# Side-chain substitutions in an antibody Fv directed at a Eubacteriales transcriptional repressor

The target was a transcriptional repressor from Eubacteriales, or possibly one domain of it: MQRQTPQRRAILSVVSAASSPLTAEQVYGAVTEAFPHLALTTVYRGLDAYVDAGLVRRSIYDDGVARYEIAAEHRHFLTCTRCKKSVPLSVCPFEQLEEQLVRETGFQISGHKMEFFGLCPDCAERNEREG

The starting binder was an antibody Fv with heavy and light variable domains: VH: QVQLVQSGAEVKKPGASVKVSCKASGYTFTDYDISWVRQAPGQGLEWMGVISFGGSTNYAQKLQGRVTMTTDTSTSTAYMELRSLRSDDTAVYYCARGLVKIFSVWGQGTTVTVSS VL: DIQMTQSPSSLSASVGDRVTITCRASEDIYPLLSWYQQKPGKAPKLLIYAAEFRITGVPSRFSGSGSGTDFTLTISSLQPEDFATYYCQQPKGNGTFGQGTKLEIK

Numbering is sequential along each chain. Binder residues are always labelled heavy or light, and all others belong to the target. The structures and binding outcomes described here came from prediction, and none was measured.

The site centred on two target helices and the loop joining them. At the first helix, light Phe53 rested against Pro6, Arg9 and Ala10, along with nearby Phe35, and light Glu52 formed a salt bridge with Arg9. Heavy CDR3 reached from Ala17, across the loop, to Gln26 and Glu33 in the second helix. Each step modified the best design then available, termed the parent.

## 1. Heavy G54N and light P91A

The form carrying heavy G54N and light P91A was predicted to grip the target far more tightly. Heavy Gly54 had only grazed Cys83, whereas the asparagine brushed Ser20 and Lys84 to Ser86. Light Ala91 retained little of the proline's packing on Ala17, and heavy Lys101 gained a hydrogen bond to the Ala17 backbone. That bond may have contributed, although neither substitution could be credited alone. Both were carried forward.

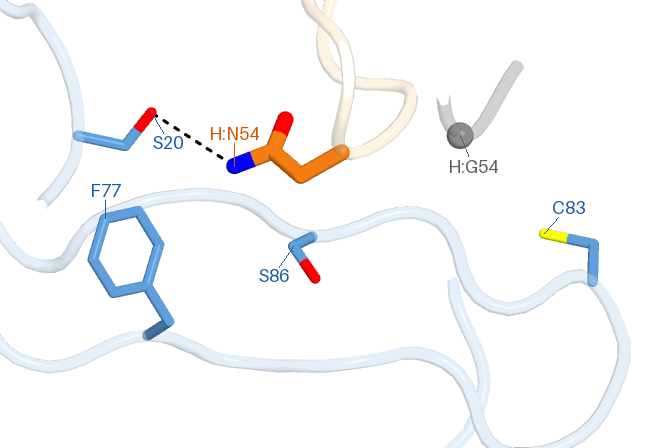
Heavy G54N, with the old side chain in gray, the new one in orange, and target Ser20, Phe77, Cys83 and Ser86 in blue. Each close-up shows one of several predicted models, with close polar atoms joined by dashes; the text counts only contacts that most of the models share.

## 2. Heavy G55W and light F53I

Computationally, the binder with heavy G55W and light F53I bound much less favorably than the parent, which was retained. Heavy position 55 made no stable contact before or after. Light Ile53 kept Ala10 and Phe35 but lost Pro6 and Arg9, suggesting that a short, branched side chain could not cover the same surface as the ring. Light Tyr49 also lost its hydrogen bond to the Val31 backbone, and light Thr56 its packing on Pro36.

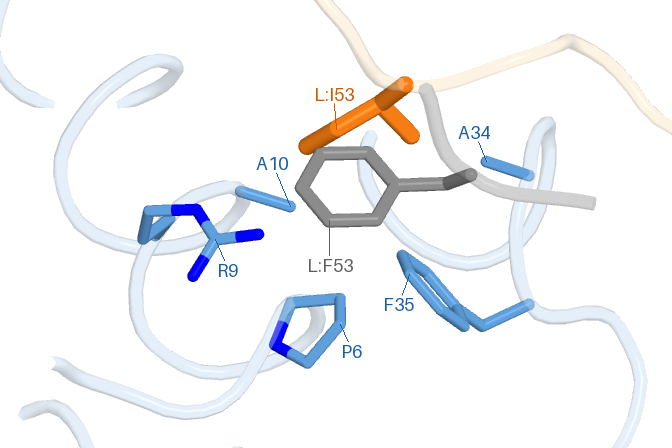
Light F53I beside target Pro6, Arg9, Ala10 and Phe35.

## 3. Heavy D31S and light F53I

The next step paired heavy D31S with light F53I, which greatly worsened predicted binding, and neither was kept. The backbone of heavy Asp31 had hydrogen-bonded to Gln26, which the serine scarcely touched. Light Ile53 again failed to reach Pro6 and Arg9. Light Tyr49 lost its bonds to the Ala30 and Val31 backbone, and new contacts with Ala10 and Ala34 evidently did not compensate.

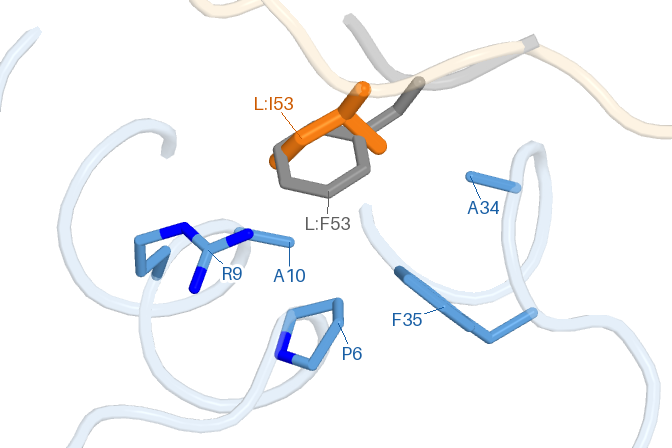
Light F53I with target Pro6, Arg9, Ala10, Ala34 and Phe35.

## 4. Light F53E and light I55K

When light F53E and I55K were set against the parent, the predicted advantage lay heavily with the parent. The variant could not be placed reliably on the target, so its contacts were unknown. Both original side chains had supplied nonpolar packing, light Phe53 around Ala10 and Phe35 and light Ile55 against Glu33. Charged replacements may have been costly to bury, despite the opposite charges of Arg9 and Glu33 nearby.

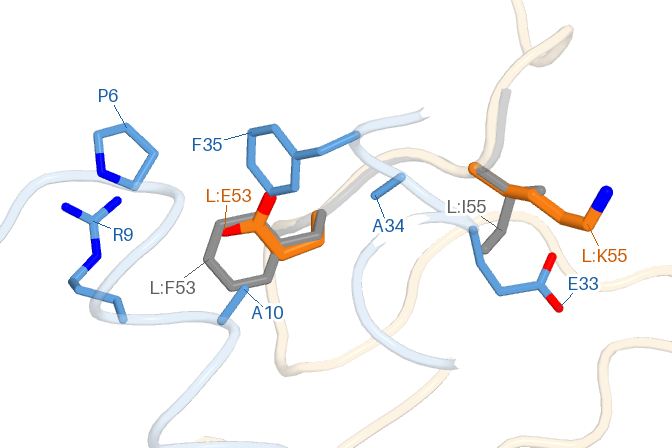
Light F53E and I55K, overlaid on the parent's pose near target Arg9, Glu33 and Phe35.

## 5. Heavy D31Y and heavy S52E

The effect of heavy D31Y and S52E was to raise predicted affinity, and this variant became the parent. Heavy Tyr31 preserved the bond to Gln26, which used the binder's main chain. Heavy Ser52 had lacked a stable partner, but the longer glutamate hydrogen-bonded to Ser19 and Ser20, while heavy Phe53 gained packing on Ser20. A carboxylate suits a loop offering serine hydroxyls, which plausibly explained the gain, though the substitutions were not tested separately.

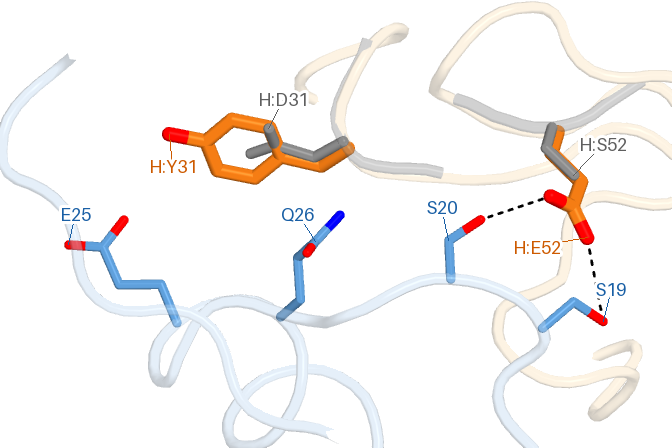
Heavy D31Y and S52E with target Ser19, Ser20, Glu25 and Gln26.

## 6. Heavy K101Q

Introduced alone, heavy K101Q gave a severely compromised computed affinity and was discarded. The lysine had hydrogen-bonded to the Ala17 backbone, whereas the glutamine variant yielded no trustworthy pose. Ala17 ends the first helix, where exposed carbonyls probably favored the reach and positive charge of lysine.

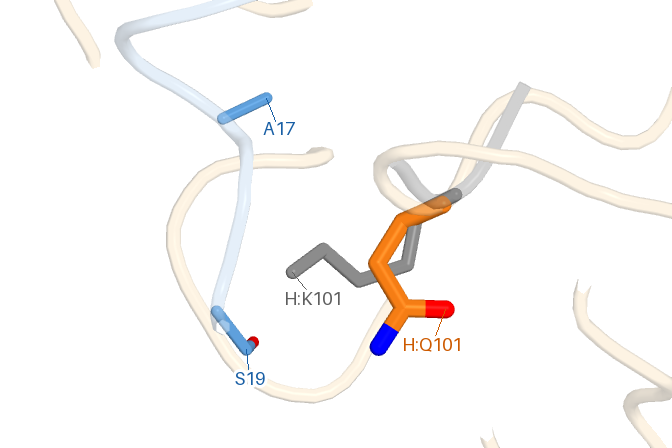
Heavy K101Q, overlaid on the parent's pose beside target Ala17 and Ser19.

## 7. Light F53I and light R54L

With light F53I and R54L, the modelled binder held the target far less tightly, so the parent stood. Light position 54 only grazed Ala34 as either residue. Packing on Pro6 and Arg9 disappeared once more, as did the bonds from light Tyr49 to Ala30 and Val31. Similar losses with three different accompanying substitutions implicated light F53I, although it was never isolated.

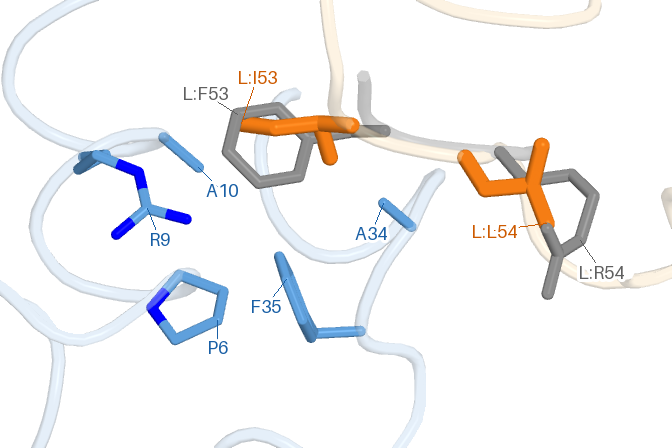
Light F53I and R54L near target Pro6, Arg9, Ala34 and Phe35.

## 8. Light L32F and light Y49L

In the calculations, the binder carrying light L32F and Y49L compared very unfavorably with the parent and was set aside. Light Phe32 kept Ser16 and Ala17 but lost Ser13. Light Leu49, lacking a hydroxyl, gave up the bonds to Ala30 and Val31 and merely brushed the second helix. Heavy Tyr31 gained a bond to Glu25, but heavy Val100 lost Val14 and heavy Lys101 its bond to Ala17, suggesting a disturbance that spread to both chains.

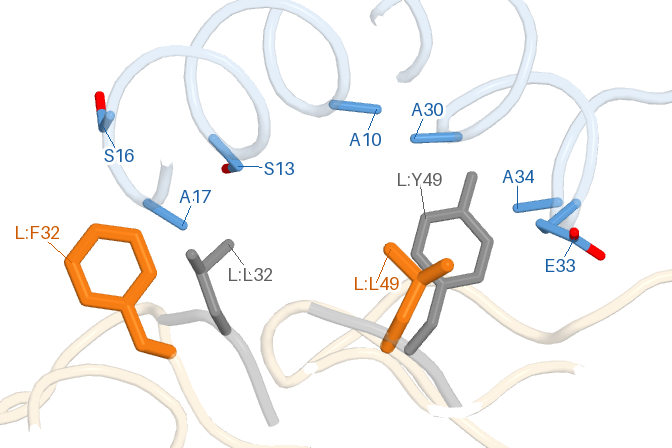
Light L32F and Y49L among target Ser13, Ser16, Ala17, Ala30 and Glu33.

## 9. Heavy L99V and light L32I

This step combined heavy L99V and light L32I, which sharply weakened predicted binding and left the parent in place. Packing at heavy position 99 shifted from Gln26 to Leu22 and Ala30. Light Ile32 lost Ser13, as phenylalanine had, and heavy Lys101 again lost its bond to Ala17. Because both substitutions preserved hydrophobicity, shape appeared to matter at one or both positions.

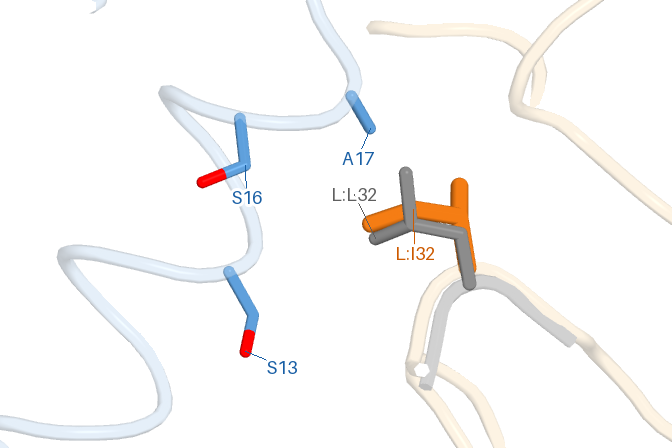
Light L32I beside target Ser13, Ser16 and Ala17, with the parent overlaid on the variant's pose.

## 10. Heavy E52P and heavy V100I

Comparison of heavy E52P plus V100I with the parent gave the parent a large computed advantage. Proline made none of the glutamate's bonds to Ser19 and Ser20. Heavy Phe53 also lost its packing on Ser20, and heavy Lys101 its bond to Ala17. Heavy Ile100 touched Val14, Ala17 and Ala18 just as valine had, so the visible losses lay around the serine loop, though crowding by isoleucine could not be excluded.

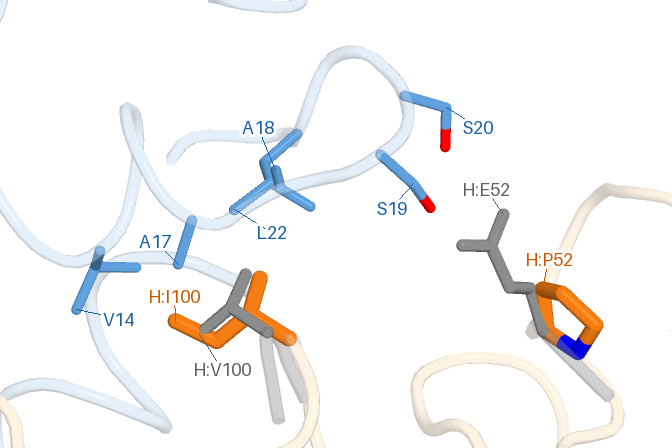
Heavy E52P and V100I with target Val14, Ala17, Ala18, Ser19 and Ser20.

## 11. Light Y49R

Light Y49R lowered predicted affinity substantially and was not adopted. Arginine kept the bond to the Ala30 backbone and added a salt bridge with Glu33. However, the tyrosine's bond to Val31 and packing on Ala34 were gone, and heavy Val100 lost Val14. An extra charge pair apparently could not replace the fit of the ring and its hydroxyl.

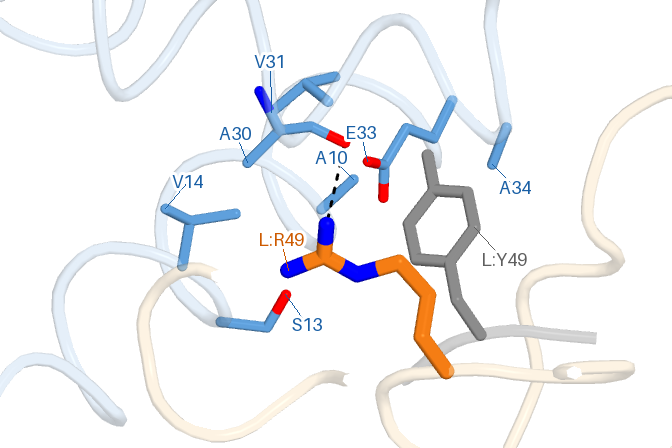
Light Y49R with target Val14, Ala30, Val31, Glu33 and Ala34.

## 12. Heavy L99W and light F53M

Introduced together, heavy L99W and light F53M left the expected affinity far below that of the parent, which was kept. The original residues had packed on Gln26 and the patch around Ala10, respectively, but no dependable pose emerged for the variant. The bulk of tryptophan, the loss of the light-chain ring, or both could have been responsible.

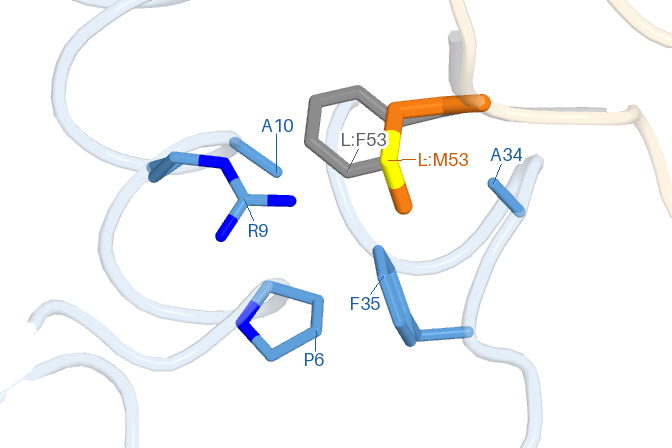
Light F53M, overlaid on the parent's pose near target Pro6, Arg9, Ala10 and Phe35.

## 13. Heavy Y31F

The heavy Y31F form was predicted to grip the target about as tightly as the parent and did not replace it. Its main-chain bond to Gln26 persisted, suggesting that the tyrosine hydroxyl contributed little in this background.

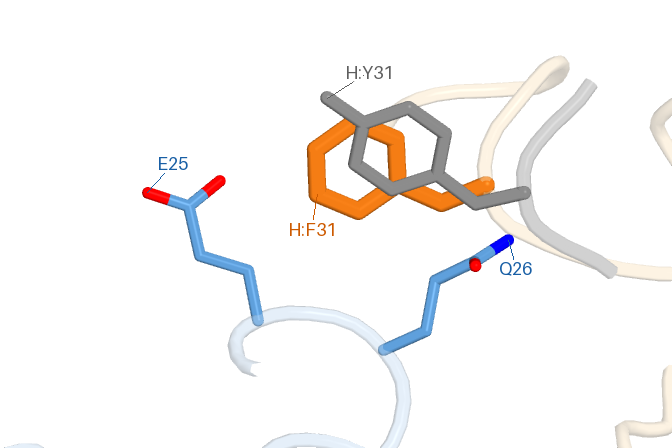
Heavy Y31F beside target Glu25 and Gln26.

## 14. Heavy V100A

Computationally, the binder carrying heavy V100A bound more favorably than the parent, and the substitution was kept. Alanine retained the valine's contacts with Val14, Ala17 and Ala18. Heavy Tyr31 gained a hydrogen bond to Glu25, while heavy Glu52 lost its bond to Ser19. The smaller side chain may have settled more easily against the helix, but the contacts alone did not explain the improvement.

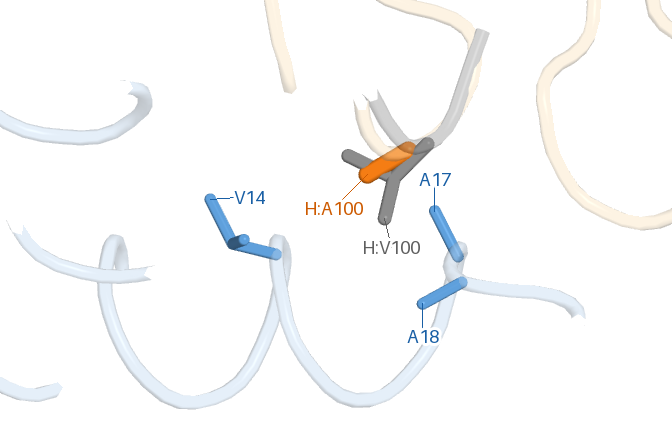
Heavy V100A beside target Val14, Ala17 and Ala18, with the parent overlaid on the variant's pose.

## The resulting design

The best design, predicted to bind far better than the starting Fv, combined heavy D31Y, S52E, G54N and V100A with light P91A: VH: QVQLVQSGAEVKKPGASVKVSCKASGYTFTYYDISWVRQAPGQGLEWMGVIEFNGSTNYAQKLQGRVTMTTDTSTSTAYMELRSLRSDDTAVYYCARGLAKIFSVWGQGTTVTVSS VL: DIQMTQSPSSLSASVGDRVTITCRASEDIYPLLSWYQQKPGKAPKLLIYAAEFRITGVPSRFSGSGSGTDFTLTISSLQPEDFATYYCQQAKGNGTFGQGTKLEIK

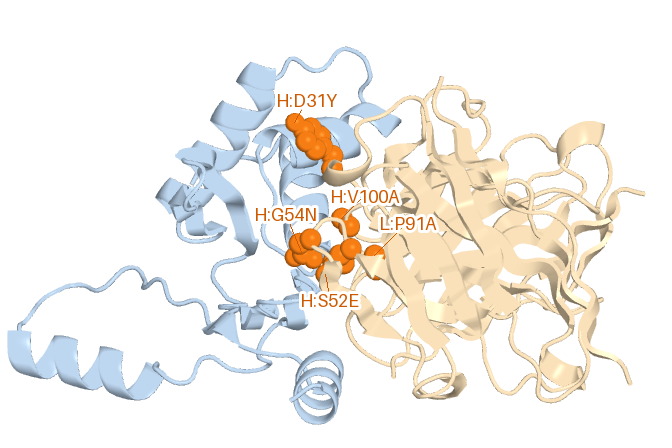
The whole final complex, with the target in pale blue, the binder in pale orange and the substituted side chains as orange spheres.

## What the target wanted from a binder

On the light chain, the predictions favored Phe53 as an aromatic cover for target Pro6, Arg9, Ala10 and Phe35. They also favored light Tyr49, whose ring and hydroxyl suited the second helix, and light Leu32, which reached Ser13 where its replacements did not. Salt bridges from light Glu52 to Arg9 and heavy Arg97 to Glu33 were present at both start and finish, although neither position was varied.

On the heavy chain, the favored design placed Lys101 at the end of the target's first helix and polar partners, heavy Glu52 and heavy Asn54, at Ser20. Heavy Leu99 packed on Leu22 and Gln26, heavy position 100 did best with a small alanine, and heavy position 31 tolerated tyrosine or phenylalanine.

The predictions argued most directly against glutamine at heavy position 101 and arginine at light position 49. Paired substitutions also cautioned against removing the ring at light position 53, reshaping the interface leucines, or exchanging nonpolar packing for charge.